Mutating a minibinder against a BrnT family toxin

An arginine on a strand of the target, a bacterial BrnT family toxin, offers a binder several things at once: a positive charge, hydrogen-bonding groups and a long side chain to lie against. Other arginines stand nearby, along with a helix and a partly hydrophobic loop.

Target sequence: MAGRVFDWDETKRRANIAKHGVDFSLAREFFWDVAVIERDSRNDYGEDRLSVTAPLLGRLHIMIYVVRDGRIRIISLRRANKRERRRYEEAMADRADQ

Starting minibinder, 77 residues: MSKVEKMIEFIKEYAKKEGVTELTIYPKRLKGGTVSLLIIAKKGDEEPFYFYPLLPPDITDEEFERVKEQVKEFLSQ

Folding the sequences together gives this model.
């Protein structure tokens, strides 16, 4: 399996720990094979932000990121809220029905 | 019964024992014949727990028992 390569701004990593209690380094522990990935594409050359929702250490988390030079640049990482958990489980149910 | 079916039955039985009130299992066949099981377990109004064990097609009995132990730990939270 191809490995994912992550990077981040260290100031943002520290802020994320302070705000959410989650270290960006945990991103490699995501269950990526069951992830739901969403994006909002815009018609300028700016990088599109993506979200990944997936289990991480037994609990559903959401990470906001961009892909830059083949690397995953992490912007934020936190526990998913109830609405995000419901959306994830609906997406999983839809996949199972196909 | 296949080992995948045995594992699913084990998960259902053990979850009942541990007080899981909502249990969902999504099996998926991966390349090479490995089956993944996404397990979502909820005890009452608590936040769901998620676990994602893998069952290779050539899993040994020893490996199968280790997965069962991991599932027990996961469901006993």
């Amino acid at each position: 399996m191809a490995g994912r390569v992550f990077d981040w701004d260290e100031t943002k990593r520290r802020a994320n720990i302070a705000k959410h209690g989650v270290d960006f380094s945990l991103a490699r522990e995501f269950f990526w094979d069951v992830a739901v990935i969403e994006r909002d594409s815009r018609n300028d050359y700016g990088e599109d932000r993506l979200s990944v929702t997936a289990p991480l250490l037994g609990r559903l988390h959401i990470m906001i990121y961009v892909v830059r030079d083949g690397r995953i640049r992490i912007i934020s990482l936190r526990r998913a809220n109830k609405r995000e958990r419901r959306r994830y489980e609906e997406a999983m149910a839809d996949r199972a029905d196909q | 019964m296949s080992k995948v079916e045995k594992m699913i039955e084990f998960i259902k039985e053990y979850a009942k024992k541990e007080g899981v009130t909502e249990l969902t299992i999504y099996p998926k066949r991966l390349k090479g014949g490995t089956v993944s099981l996404l397990i979502i377990a909820k005890k009452g109004d608590e936040e769901p727990f998620y676990f994602y064990p893998l069952l290779p097609p050539d899993i040994t009995d020893e490996e199968f028992e280790r997965v069962k132990e991991q599932v027990k730990e996961f469901l006993s939270q």

That arginine is target R59, and binder residues E47, P48, F49 and Y50 gather around it. Binder Y26, L38 and I40 meet the target helix between E89 and A96, while binder Y52 rests on the target loop carrying F31, D33 and V34.

All structures and binding effects here are computed, and only experiments could confirm them. Each trial mutates the binder and is compared with the incumbent, the best design so far.

1. Problem: What happens with E47G, in a binder loop, together with F51W on the third strand? Solution: Predicted affinity is far lower. Binder E47 forms salt bridges with target R79 and R85, lies against R59 and R85, and hydrogen-bonds to R59 through its backbone, whereas binder F51 only grazes target F31. The variant cannot be placed reliably on the target. Lost charge pairing is a plausible cause, but neither mutation is tested alone.

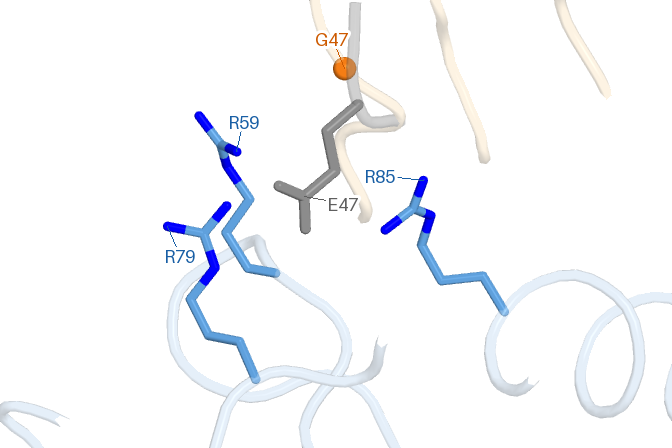
E47G beside target R59, R79 and R85, with the old side chain in gray, the new in orange and target residues in blue. Only one of the repeated predictions is pictured each time, with dashes for its possible hydrogen bonds; only those that persist from model to model count as bonds in the text.

2. Problem: How does F49R, on the third strand, fare? Solution: It is computed to be unfavorable. Binder F49 lies against target R59, a natural pairing of an aromatic ring with a cation. Arginine keeps the contact but brings positive charges together, so repulsion is the likely cost.

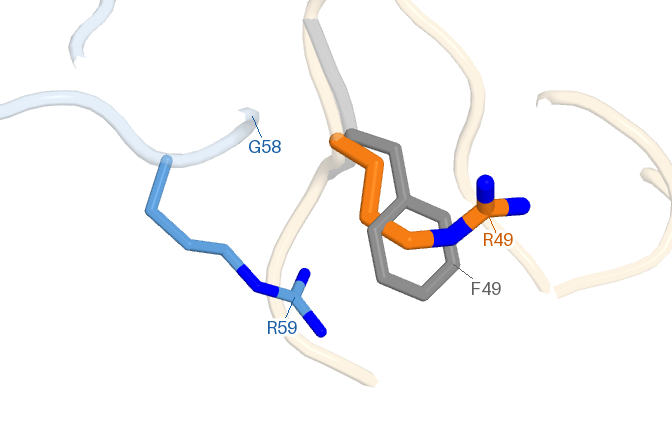
F49R with target G58 and R59.

3. Problem: What does Y50S, one step along that strand, do? Solution: The variant is expected to be a much weaker binder. Binder Y50 nestles among target P55, G58, R59, L60 and Y88, hydrogen-bonds to E89 and pairs its backbone with that of G58. Serine is probably too small to fill this space, and no dependable binding arrangement emerges.

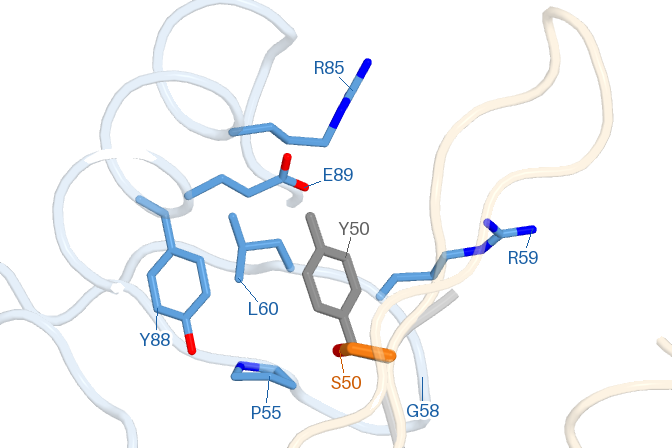
Y50S laid onto the incumbent's pose, among target P55, R59, L60, Y88 and E89.

4. Problem: What follows from combining E47L with Y50R? Solution: The calculation strongly disfavors the pair and leaves the binder's position uncertain. Leucine cannot form the glutamate's salt bridges with target R79 and R85, and arginine puts a positive charge where the tyrosine ring meets target R59. Either could contribute.

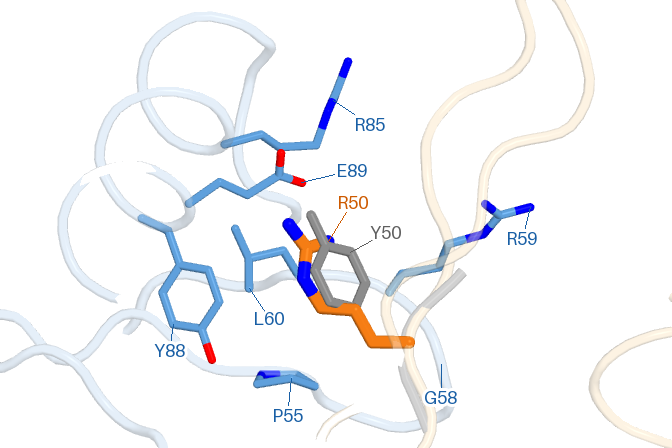
Y50R laid onto the incumbent's pose, near target P55, R59, R85, Y88 and E89.

5. Problem: How does F51E, on the third strand, compare with the incumbent? Solution: Predicted affinity is lower. Both side chains only brush target F31, so the contacts do not explain the difference.

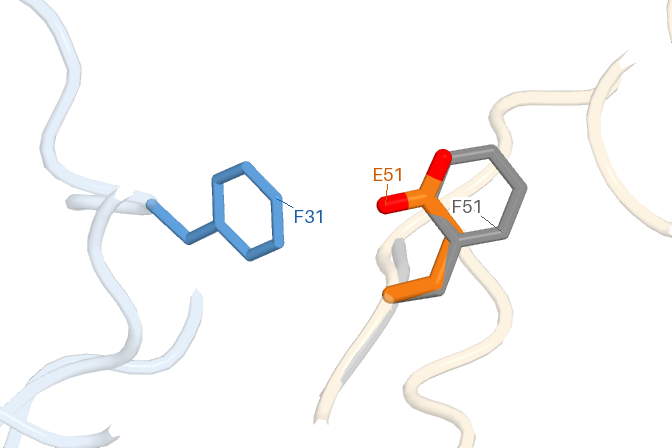
F51E next to target F31.

6. Problem: What does the loop mutation E47L do alone? Solution: It is predicted to be very harmful. Leucine has roughly the bulk of glutamate but no charge to offer target R79 and R85, and the modelled complex becomes unreliable. This mutation suffices for a large loss without Y50R, which suggests that the arginine cluster needs an acidic partner.

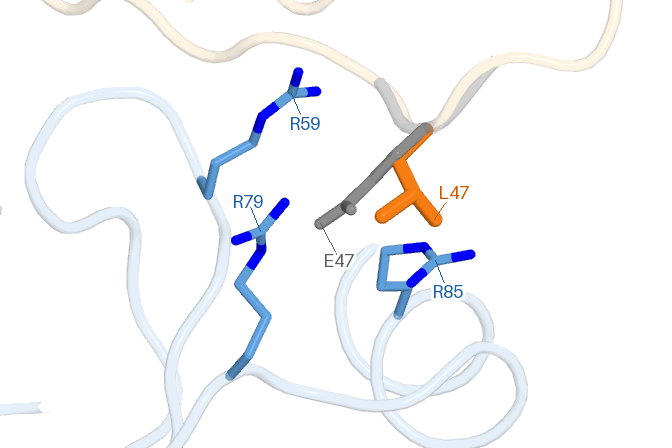
E47L overlaid on the incumbent's pose, with target R59, R79 and R85.

7. Problem: What is the effect of Y26W, on the first strand, together with E47W? Solution: Predicted affinity is much lower. Binder Y26 normally rests on M92, A93 and A96 of the target helix, but the variant has no trustworthy placement. Losing the salt bridges of binder E47 could account for this, leaving the effect of Y26W unknown.

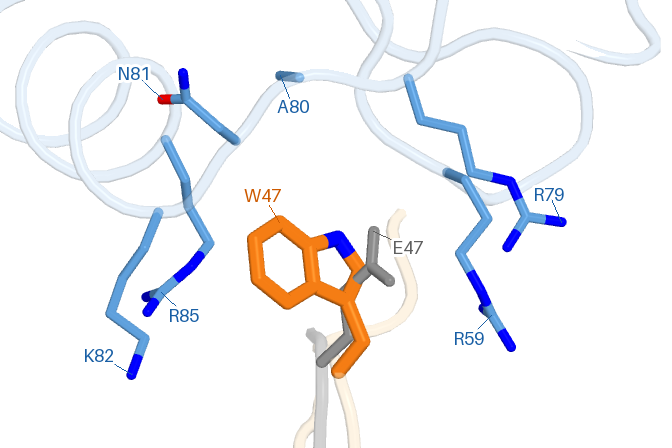
E47W with target R59, R79, K82 and R85.

8. Problem: How do Y26M and E47V fare at the same positions? Solution: Together they are computed to be unfavorable, though less severely than the previous pair. The binder sits differently: its M26 leaves the target helix to skim F31 and D33, while its V47 lies against target A93, away from the arginines. The shift may reflect the loss of a charged anchor, but cannot be assigned to either mutation.

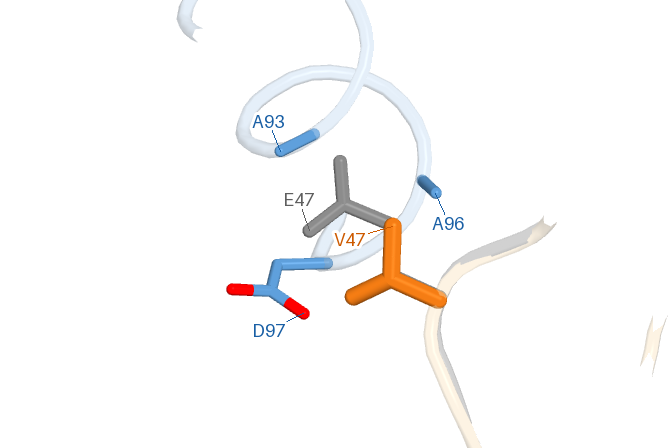
E47V with the old binder laid onto the new pose, near target A93, A96 and D97.

9. Problem: What comes of F49Y on the third strand? Solution: It is predicted to be harmless, with no clear gain, and the incumbent stays. Tyrosine leans on target R59 as phenylalanine does, suggesting that the ring supplies the contact and the hydroxyl adds little.

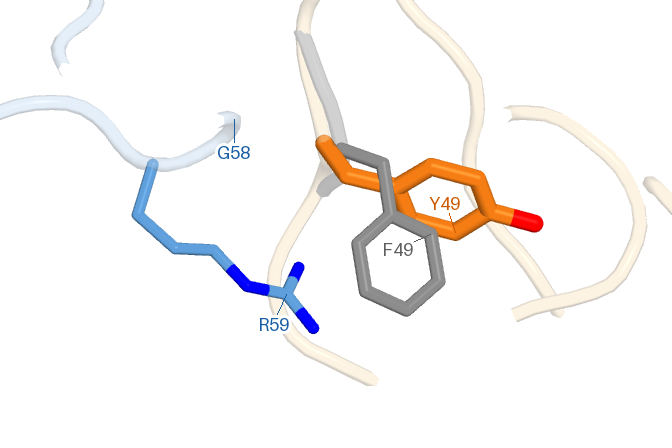
F49Y beside target G58 and R59.

10. Problem: What if Y26W is paired with E47Y? Solution: A far weaker binder is expected. The incumbent's contacts with the target helix and arginines give way to an uncertain arrangement. Tyrosine can hydrogen-bond but is neutral, so it probably cannot stand in for glutamate beside target R79 and R85. Again, the share due to Y26W is unresolved.

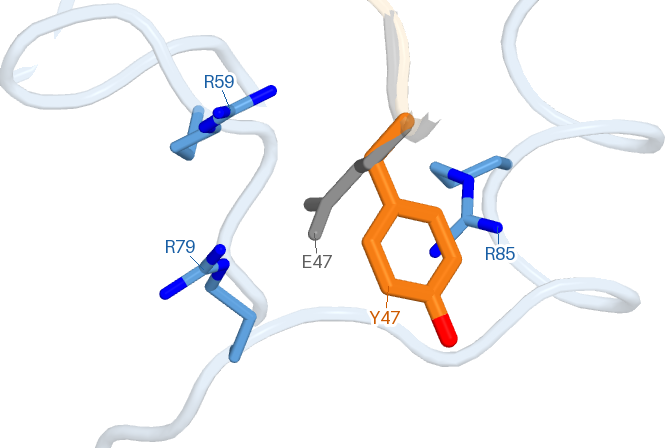
E47Y laid onto the incumbent's pose, beside target R59, R79 and R85.

11. Problem: How does the design respond to L38A, on the second strand, plus E47K? Solution: The combination is computed to be highly unfavorable. Alanine shortens a side chain that touches target V34 and M92, and lysine reverses the charge facing target R79 and R85. A packing gap and repulsion are both plausible, though there is no reliable structure to show either.

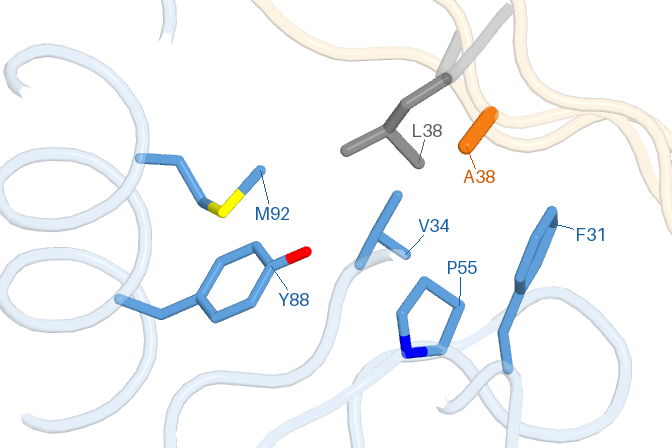
L38A among target F31, V34, P55, Y88 and M92.

12. Problem: What results from Y50Q with Y52R, in the loop after the third strand? Solution: Predicted affinity is far lower. The binder gives up the ring seated near target P55, L60 and Y88 and the ring covering target F31, D33 and V34, and finds no convincing fit. Given trial 3, the loss of binder Y50 may be enough to explain it.

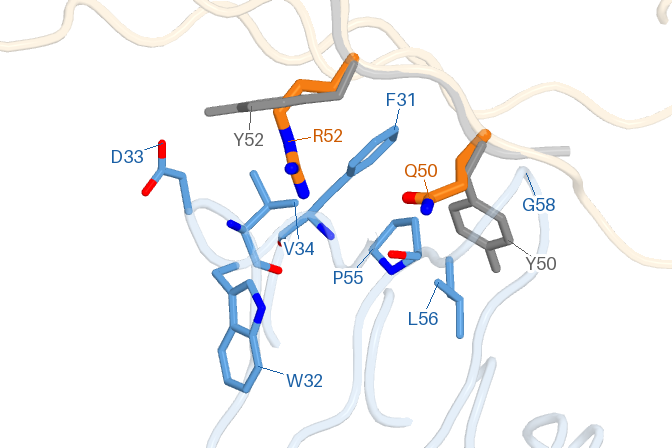
Y50Q and Y52R laid onto the incumbent's pose, with target F31, D33, V34, P55 and G58.

13. Problem: What does F49W do on the third strand? Solution: Predicted affinity is higher, and this variant becomes the incumbent. Tryptophan keeps the contact with target R59 and extends it to G58. Its broader ring probably covers this part of the target more fully than phenylalanine or tyrosine can.

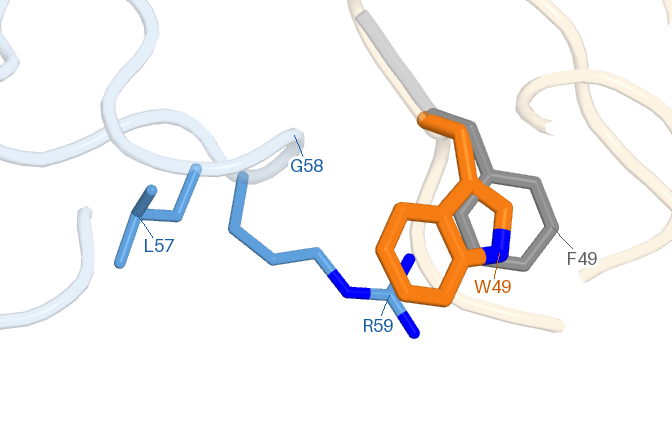
F49W with target L57, G58 and R59.

14. Problem: With W49 in place, how does the loop mutation L54S fare? Solution: It is predicted to be helpful and is carried forward. Neither leucine nor serine holds a consistent contact with the target at this stage, so the contacts leave the gain unexplained.

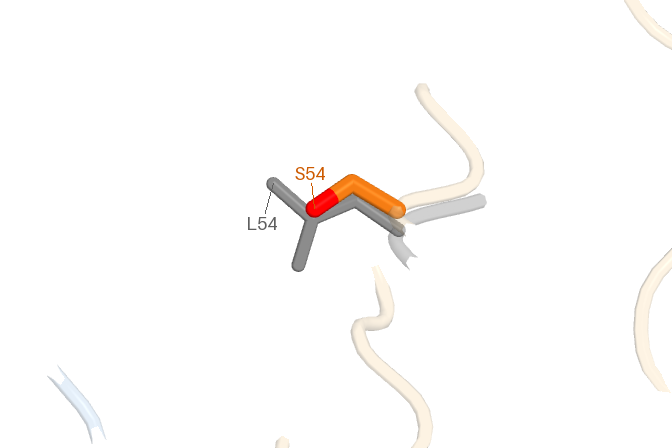
L54S, with no target residue close enough to be drawn.

15. Problem: What is the effect of K28I on the first strand? Solution: It is disfavored by the calculation. Binder K28 hydrogen-bonds to the backbone of target D33, whereas isoleucine settles against target R95 and A96. The new packing apparently does not repay the lost polar link.

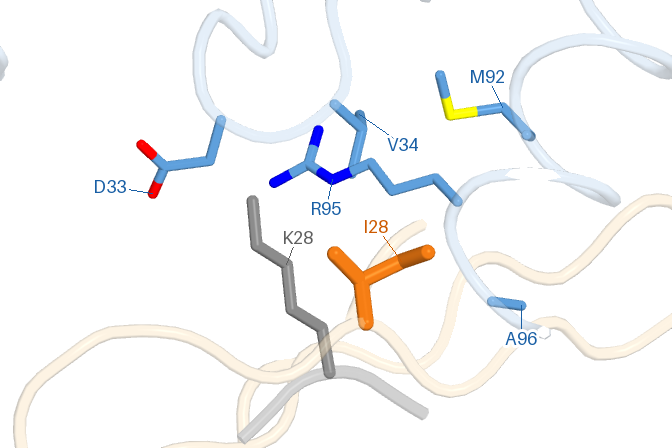
K28I near target D33, R95 and A96.

16. Problem: How does W49R compare with the incumbent? Solution: The variant is expected to be a weaker binder, so tryptophan stays. Arginine still touches target R59 but loses the contact with G58. As in trial 2, neighboring positive charges seem a poor exchange for a ring against a cation.

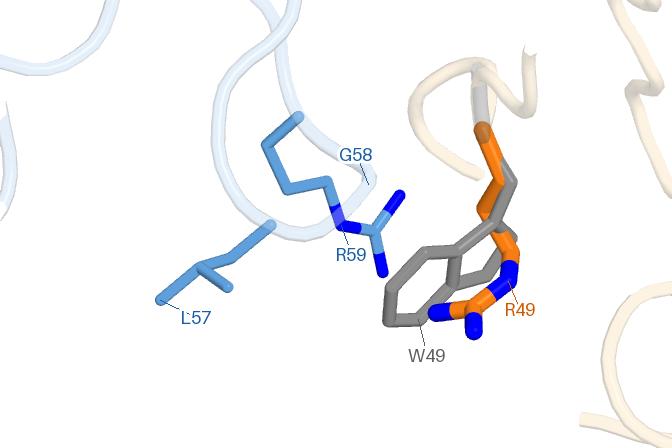
W49R beside target L57, G58 and R59.

17. Problem: What happens with P48H, in the loop before the third strand? Solution: It is predicted to be very harmful. Histidine retains the backbone hydrogen bond to target R59 and trades proline's contact with R85 for packing and a hydrogen bond with E89. Meanwhile, binder I40 loses its contact with target E89. Proline's rigidity may help shape the loop bearing binder E47, which an added hydrogen bond would not make up for.

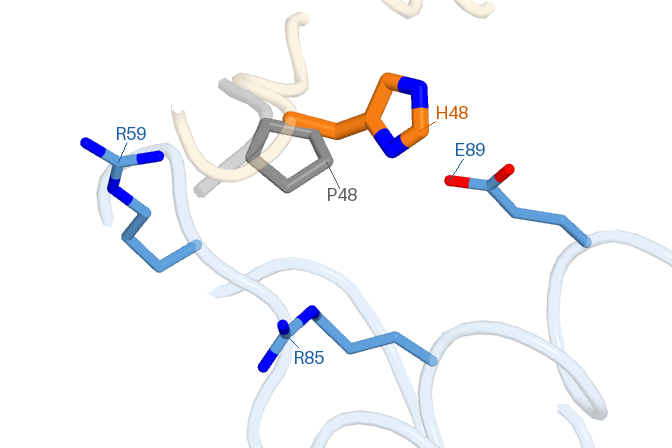
P48H with target R59, R85 and E89.

18. Problem: What do F51L, on the third strand, and Y52G, just after it, do together? Solution: The pair is computed to be favorable and joins the incumbent. Binder L51 rests against target F31, which phenylalanine only grazes, while G52 keeps just a light touch on target F31, V34 and P55. Binder L30 and S36 now reach target D33. In exchange, binder P48 loses its packing with target R85, binder Y50 loses its packing with target G58 and Y88, and binder K28 approaches the like charge of target R95. Removing bulk may let the binder settle closer to the target loop, but neither mutation can be credited alone.

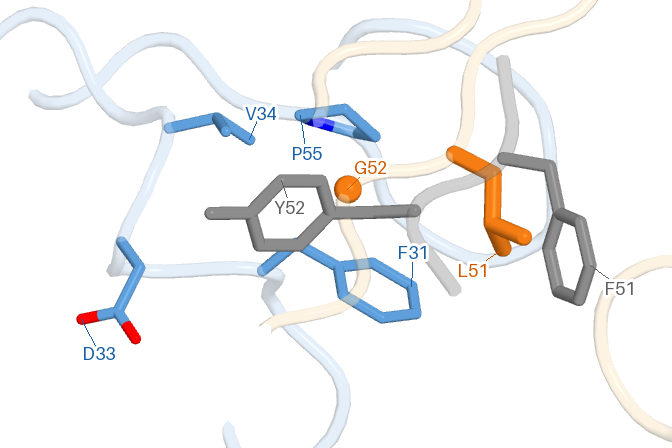
F51L and Y52G with target F31, D33, V34 and P55.

The best design overall carries F49W, F51L, Y52G and L54S. Its predicted affinity is far higher than that of the start, and its interface is modelled with confidence.

Final sequence: MSKVEKMIEFIKEYAKKEGVTELTIYPKRLKGGTVSLLIIAKKGDEEPWYLGPSLPPDITDEEFERVKEQVKEFLSQ

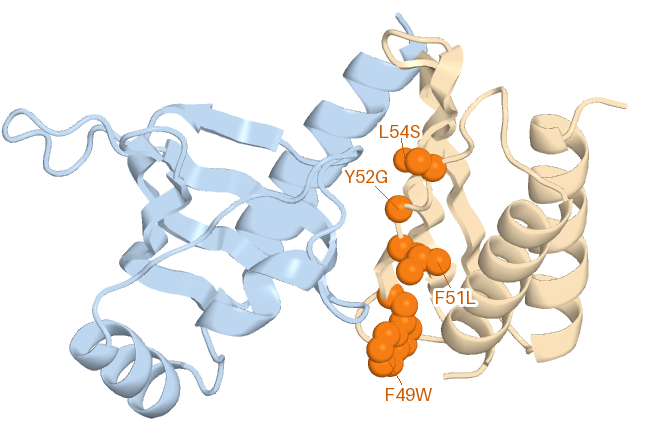
The whole final complex, with the target in pale blue, the binder in pale orange and side chains that differ from the start as orange spheres.

The predictions favor an interface built on binder positions 47 to 50. Glutamate at 47 pairs with target R79 and R85, and proline is preferred to histidine at 48. Position 49 suits an aromatic ring against target R59, with tryptophan the best of those tried. Tyrosine at 50 fills the space by target P55 and L60 and hydrogen-bonds to G58 and E89.

Around this core, binder Y26, L38 and I40 cover the target helix with largely hydrophobic side chains, although none is mutated alone. Near the target loop, the predictions favor leucine at 51 combined with glycine at 52, and serine at 54. In the final model, that serine hydrogen-bonds to target D33, and binder Q70 touches target F31.

The calculations argue against removing the acid at 47, replacing the ring at 50 or setting a positive charge at 49 beside target R59. They also disfavor glutamate at 51 and isoleucine in place of lysine at 28.